Tuning a minibinder against Immunity protein 22

The target is Immunity protein 22 from Flavobacteriaceae, possibly one domain of it. Its binding site consists mostly of loops, in which tyrosines lie among many acidic side chains.

Target sequence: MTTKKIICVWIGTYNSEKEFYQEYLKFDYENEDEPTSQFGKDVELEYYDEDYIESWWFKKLEINNIIQNQDVLPDSQYFFEELISELKKRDLNALNFITFLFGEIGTYETNEMLFEYSGMRSTEKPVEFIFKKEYELL

Starting binder, 73 residues: MSRRERRRERFRRRLKLKKKFAKIKKKLMEKVMERIDKRFKNLPPRRLKAIKNRAKDAIRRAFFAIIERLLEQ

This is the structural model for those sequences.
């Protein structure tokens, strides 16, 4: 059985840790046209499977804190070194969250739109798309 | 229409169907997770997570199959 997997990563700013997890990431399932979260709207995802998201809020986003949490990320051996290299190219000073969204195609398909995703068209959001990698489990 | 354009159209149609089923799928997930918690409350956390993951996979497979049949129409 062959499964293609993908990871997409965003970084951004959100002032309240509690509201980040309880409001920014909260799905509006009553919106039949776009049953997503405010995060989803900001990154232009009309829908995603929220069981495949991993989000970390820190007072200040620092690479060392991300490295210290590597073991929490599924499949991190396939993408983590490249992700850290990408993060080192950026000024993280005003940022305080990082969000990972996973997808796969195989026996079933979850978040398969990520394979076509190229980032947001709008540049006015408090979130930035920084990294995408397709991989296969060996 | 090119092969790439046909694949994009099918992805878009599938996404529309996933959005139509999103609320129902969420409600089913919640009910199944509650029943698993109630029935298996004495299991070690690792075992409970494994049962929940298998149930989530089954639900995803079921909705995928329904959506694929609708796309064939």

All structures and binding outcomes here are computed rather than measured.

In the starting model, the binder's first helix lies across target Tyr29, Pro35 and Tyr47, pairing lysines and arginines with the surrounding carboxylates. Its second helix meets target Asp51, Tyr52 and Tyr108. Each mutant is made from the running best, initially this design, and only improvements are carried forward.

The first mutant combines K18N and K26E in the first helix. Binder Lys18 touches target Tyr47, hydrogen-bonds to the Glu109 backbone and pairs with Glu112, while binder Lys26 meets target Tyr29 and Glu50. Compared with the running best, the pair produces far looser predicted binding. The binder can no longer be placed reliably. Lost charge pairing is a likely cause, though the two effects cannot be separated.

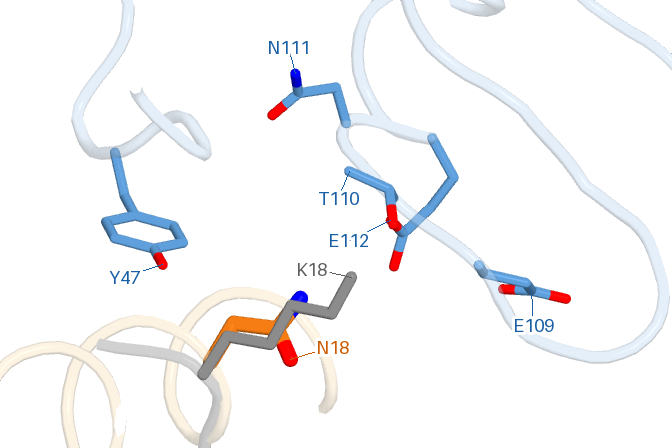
K18N laid onto the earlier pose, with the old side chain gray, the new one orange, and target residues including Tyr47, Glu109 and Glu112 blue. Here and below, any dashes link polar atoms that lie close in one sampled model; only those that persist from model to model count as bonds in the text.

A22G removes a first-helix methyl group that nestles among target Tyr29, Pro35 and Tyr47. The prediction classes it as affinity-reducing. The pose becomes uncertain, plausibly because glycine gives up that packing and also makes a helix more flexible.

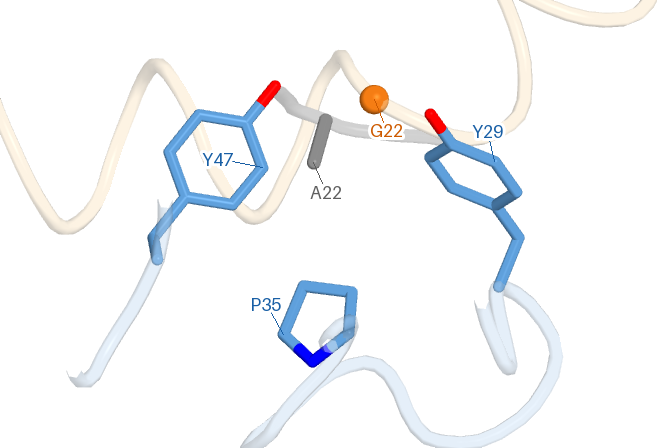
A22G beside target Tyr29, Pro35 and Tyr47.

A22I enlarges the same side chain, while R61M replaces a second-helix arginine resting on target Tyr108. For this mutant, the model indicates that binding probably deteriorates. No dependable pose emerges. Isoleucine may crowd the space around alanine, but losing the arginine could also matter.

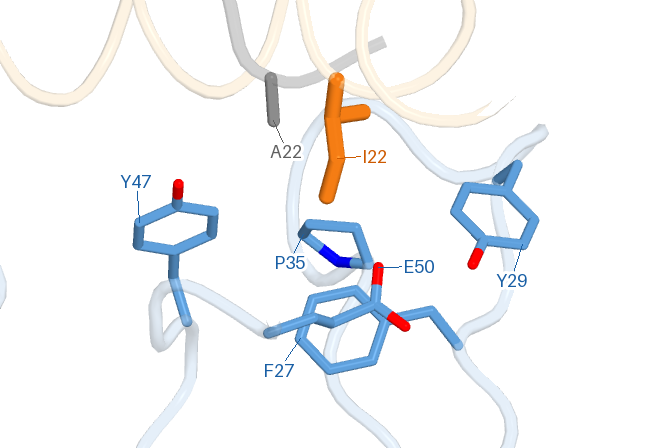
A22I among target Phe27, Tyr29, Pro35, Tyr47 and Glu50.

F64H changes a second-helix phenylalanine lying against target Tyr108 and Glu109. This mutant is predicted to bind better and becomes the running best. His64 retains the Tyr108 contact, although binder Arg14 loses its salt bridge to target Glu109 and binder Arg60 leaves Tyr108. A smaller, polar ring may suit these acidic surroundings, but the contacts alone do not explain the gain.

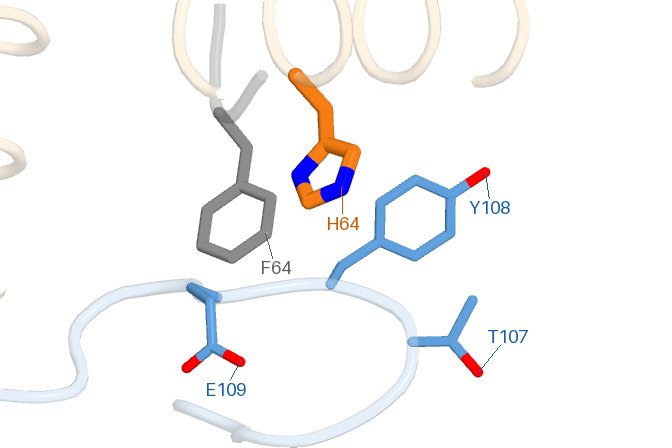
F64H beside target Thr107, Tyr108 and Glu109.

K26R alters the lysine that touches target Tyr29 and pairs with Glu50, and F40Y alters a binder loop residue with no lasting target contact. After both, the binder is expected to hold on about as tightly as the running best does, so neither is kept. Tyr40 stays off the interface. Arg26 adds a hydrogen bond to target Tyr29 and a salt bridge to Asp51, showing that extra contacts need not improve a prediction.

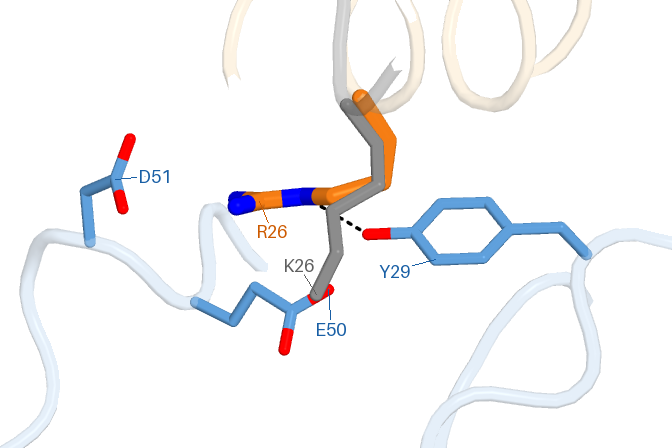
K26R beside target Tyr29, Glu50 and Asp51.

The same K26R is next paired with D57A. Binder Asp57, in the second helix, initially hydrogen-bonds to target Tyr108 but has no steady partner in the running best. In this mutant, the binder's modelled hold is weaker. Arg26 touches only Tyr29, without a salt bridge, and Ala57 merely grazes Tyr108. Removing the aspartate may disturb the fit some distance away.

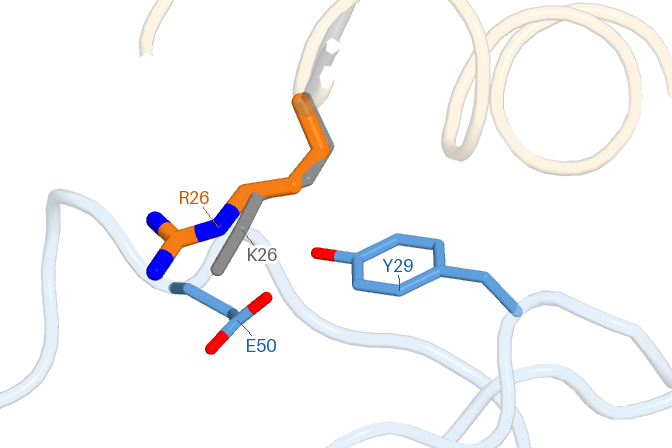
K26R beside target Tyr29 and Glu50.

R14K and N53K come together. Binder Arg14, in the first helix, lies against target Glu109 and pairs with Glu112, whereas Asn53, in the second, has no regular target contact. They produce looser computed binding than the running best. The binder sits differently, with Lys14 reaching target Asp49 and Lys53 reaching target Glu54 and Val72. These new pairings apparently do not make up for the old arrangement.

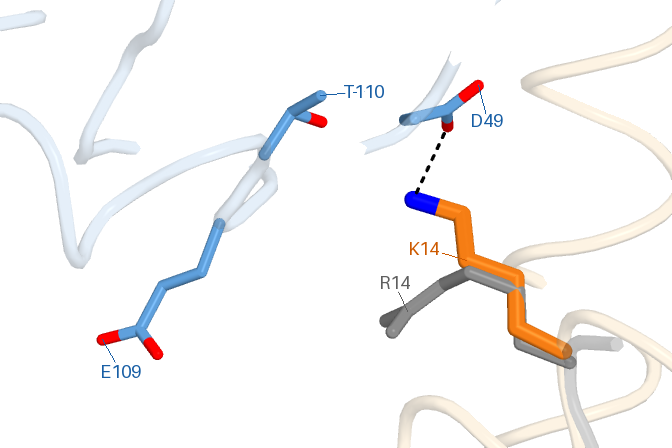
R14K near target Asp49, Glu109 and Thr110, with the old binder laid onto the new pose.

K18Q neutralizes the lysine that bonds to the backbone of target Glu109 and pairs with Glu112. It is predicted to be affinity-neutral and is set aside. Gln18 loses the salt bridge but keeps the backbone bond and touches target Tyr47, suggesting that charge is dispensable here.

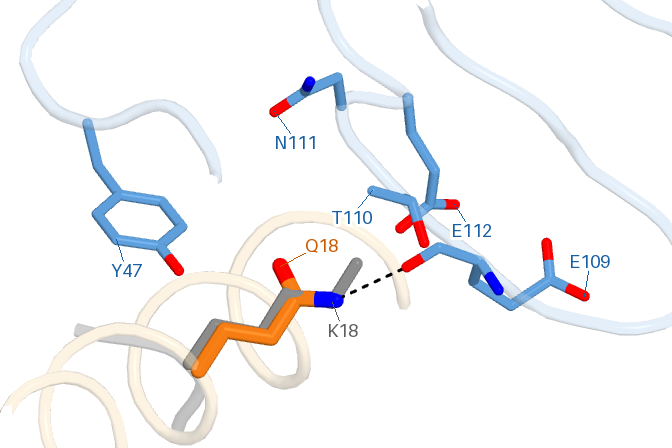
K18Q beside target Tyr47, Glu109 and Glu112.

D57A alone trims the binder aspartate that currently lacks a stable partner. For this mutant, predicted binding deteriorates sharply. No trustworthy pose remains, and the contacts do not explain why. The aspartate may support its own highly basic helix, or its occasional bond to target Tyr108 may matter.

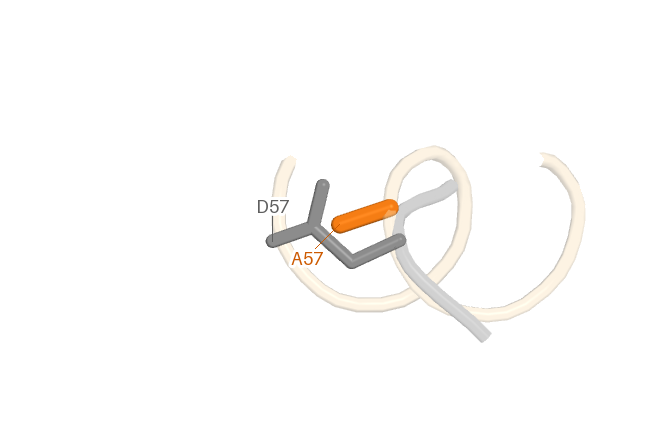
D57A, with no target residue near enough to draw.

R14K alone replaces the arginine beside target Glu109 and Glu112. The mutant is predicted to bind worse and is dropped. The pose shifts again, leaving Lys14 just brushing target Asp49, Glu109 and Thr110. In this background, arginine's longer reach and broader charged group may help hold the helix in place.

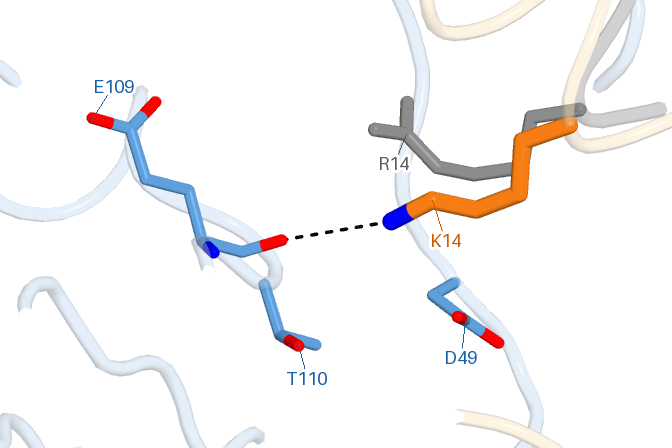
R14K and target Asp49, Glu109 and Thr110, with the old binder superimposed on the new pose.

Combining R14K with D57A changes both that arginine and the unpartnered aspartate. Afterwards, the binder is expected to hold on far more loosely than the running best does. Its placement is unresolved, as with D57A alone, so neither mutation appears to rescue the other.

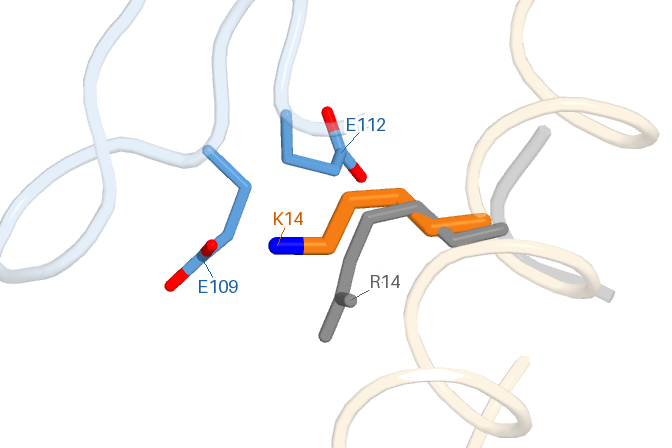
R14K laid onto the earlier pose beside target Glu109 and Glu112.

L15T and K18R both fall in the first helix. Binder Leu15 rests on target Glu46 and Tyr47, and Lys18 engages target Glu109 and Glu112. In this mutant, the computed hold is much weaker. The pose is too uncertain to reveal contacts. Threonine is shorter than leucine and less suited to helices, but the bulkier arginine may share the responsibility.

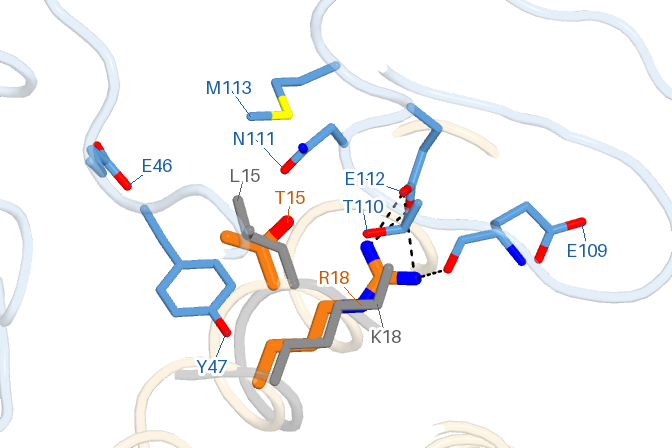
L15T and K18R near target Glu46, Tyr47, Glu109 and Glu112.

K19E and A22L alter neighbouring turns of that helix. Binder Lys19 bonds to the backbone of target Asp33, pairs with Glu46 and lies along Pro35 and Tyr47, which binder Ala22 also touches. Together the mutations produce far looser predicted binding. No clear pose is found. Repulsion from Glu46 and crowding by leucine are both plausible causes.

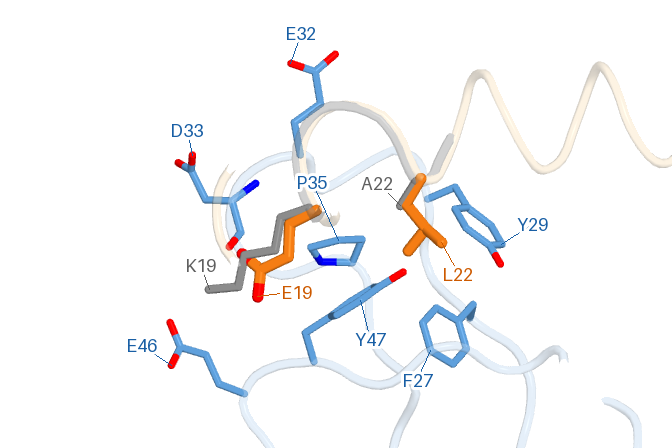
K19E and A22L laid onto the earlier pose near target Tyr29, Asp33, Pro35, Glu46 and Tyr47.

F11K is tried with K18Q. Binder Phe11, in the first helix, leans on target Glu112 and Met113, while Lys18 engages target Glu109 and Glu112. The pair is computed to be affinity-enhancing and joins F64H in the running best. Lys11 touches Glu112 and gains a salt bridge to target Glu116, and Gln18 keeps the backbone bond. Binder Arg14 again pairs with Glu109, and binder Asp57 and Arg60 regain target Tyr108. Since K18Q alone is neutral, the new charge at position 11 probably drives the gain, perhaps helped by the glutamine.

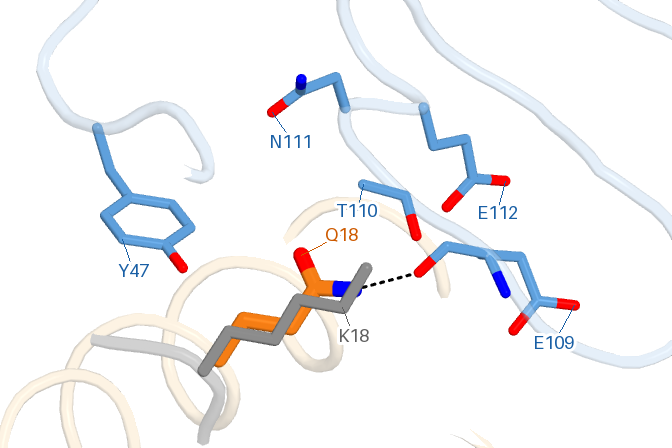
K18Q near target Tyr47, Glu109 and Glu112.

K25E reverses the charge of a first-helix lysine paired with target Asp49. For this mutant, modelled binding deteriorates greatly. Glu25 finds no steady partner, and binder Arg14, Leu15 and His64 also lose contacts. Replacing attraction with repulsion probably unsettles the wider interface.

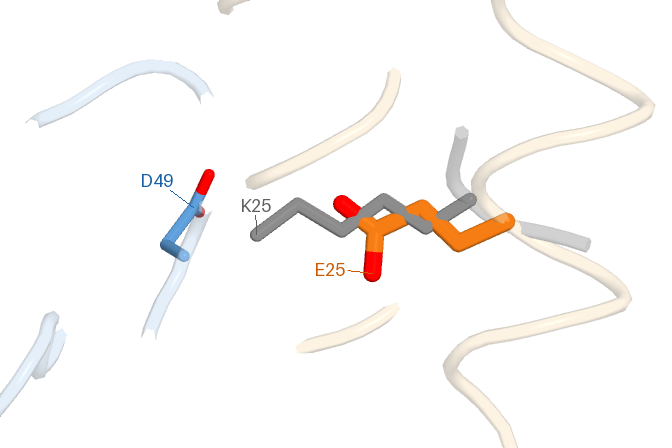
K25E beside target Asp49.

R4A removes a first-helix arginine with no sustained target contact, while K26R again changes the lysine at target Tyr29 and Glu50. The mutant is predicted to bind better, and both mutations enter the running best. Ala4 remains unengaged, while Arg26 lies against Tyr29 and bridges target Glu50 and Asp51. Arginine's broad tip suits adjacent carboxylates, but similar contacts bring no gain alongside F40Y, so neither mutation can take sole credit.

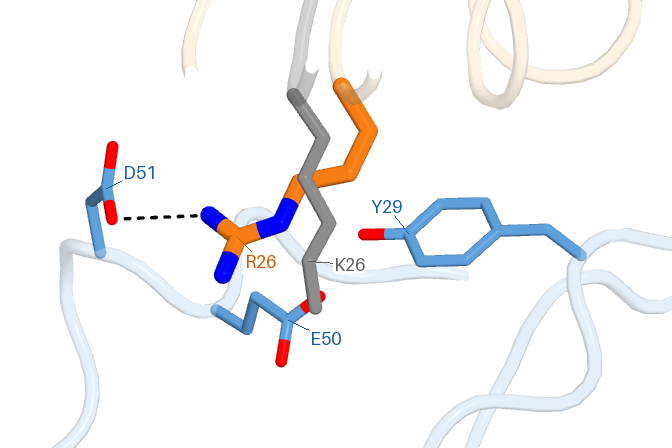
K26R near target Tyr29, Glu50 and Asp51.

R14K is made in this new background, where binder Arg14 pairs with both target Glu109 and Glu112. After it, the binder is expected to hold on about as tightly as the running best does, so arginine stays. Lys14 preserves both salt bridges, while other contacts come and go. The intervening mutations may steady the pose enough to tolerate lysine.

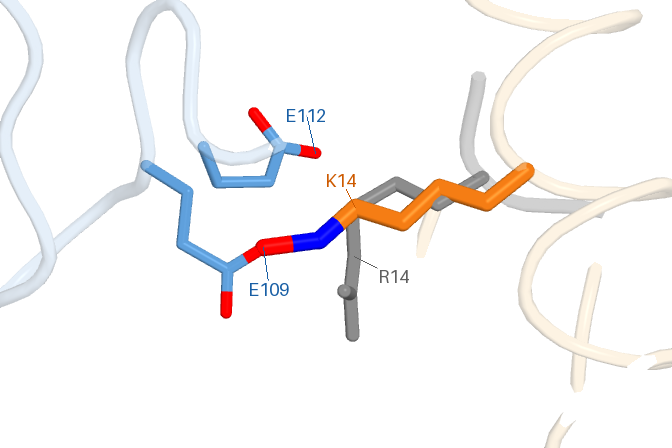
R14K beside target Glu109 and Glu112.

The best design overall carries R4A, F11K, K18Q, K26R and F64H. It is predicted to bind far better than the starting design, with a confidently modelled interface.

Final sequence: MSRAERRRERKRRRLKLQKKFAKIKRKLMEKVMERIDKRFKNLPPRRLKAIKNRAKDAIRRAFHAIIERLLEQ

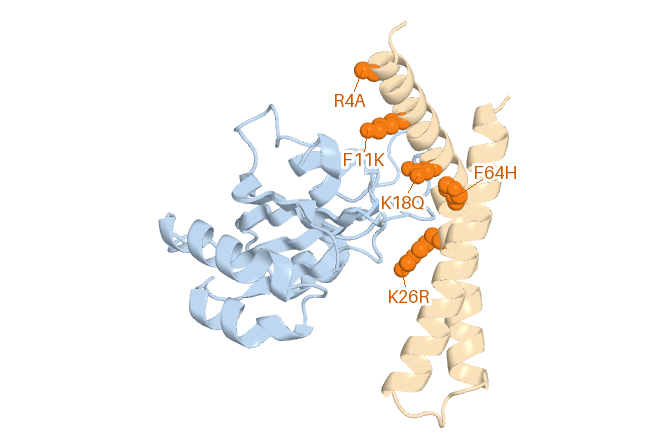
The final complex, with the target pale blue, the binder pale orange, and side chains that differ from the start as orange spheres.

Against this target, the predictions favor a positively charged first helix: binder Lys11 facing target Glu116, Arg14 facing Glu109 and Glu112, Lys19 facing Glu46, Lys23 facing Glu30, Lys25 facing Asp49, and Arg26 facing Glu50 and Asp51. Among these charges, they favor keeping binder Leu15 against target Tyr47 and a compact alanine at position 22, while position 18 accepts a neutral glutamine. On the second helix, they favor Asp57, Arg60, Arg61 and His64 gathered around target Tyr108, with Arg60 also pairing with target Asp49 and Asp51.

They argue against an acid at binder position 25, glycine at 22 and alanine at 57, and lysine at 14 is tolerated only in some backgrounds. Acids at 19 or 26, bulky side chains at 22 and threonine at 15 also look unfavorable, although that evidence comes only from paired mutations.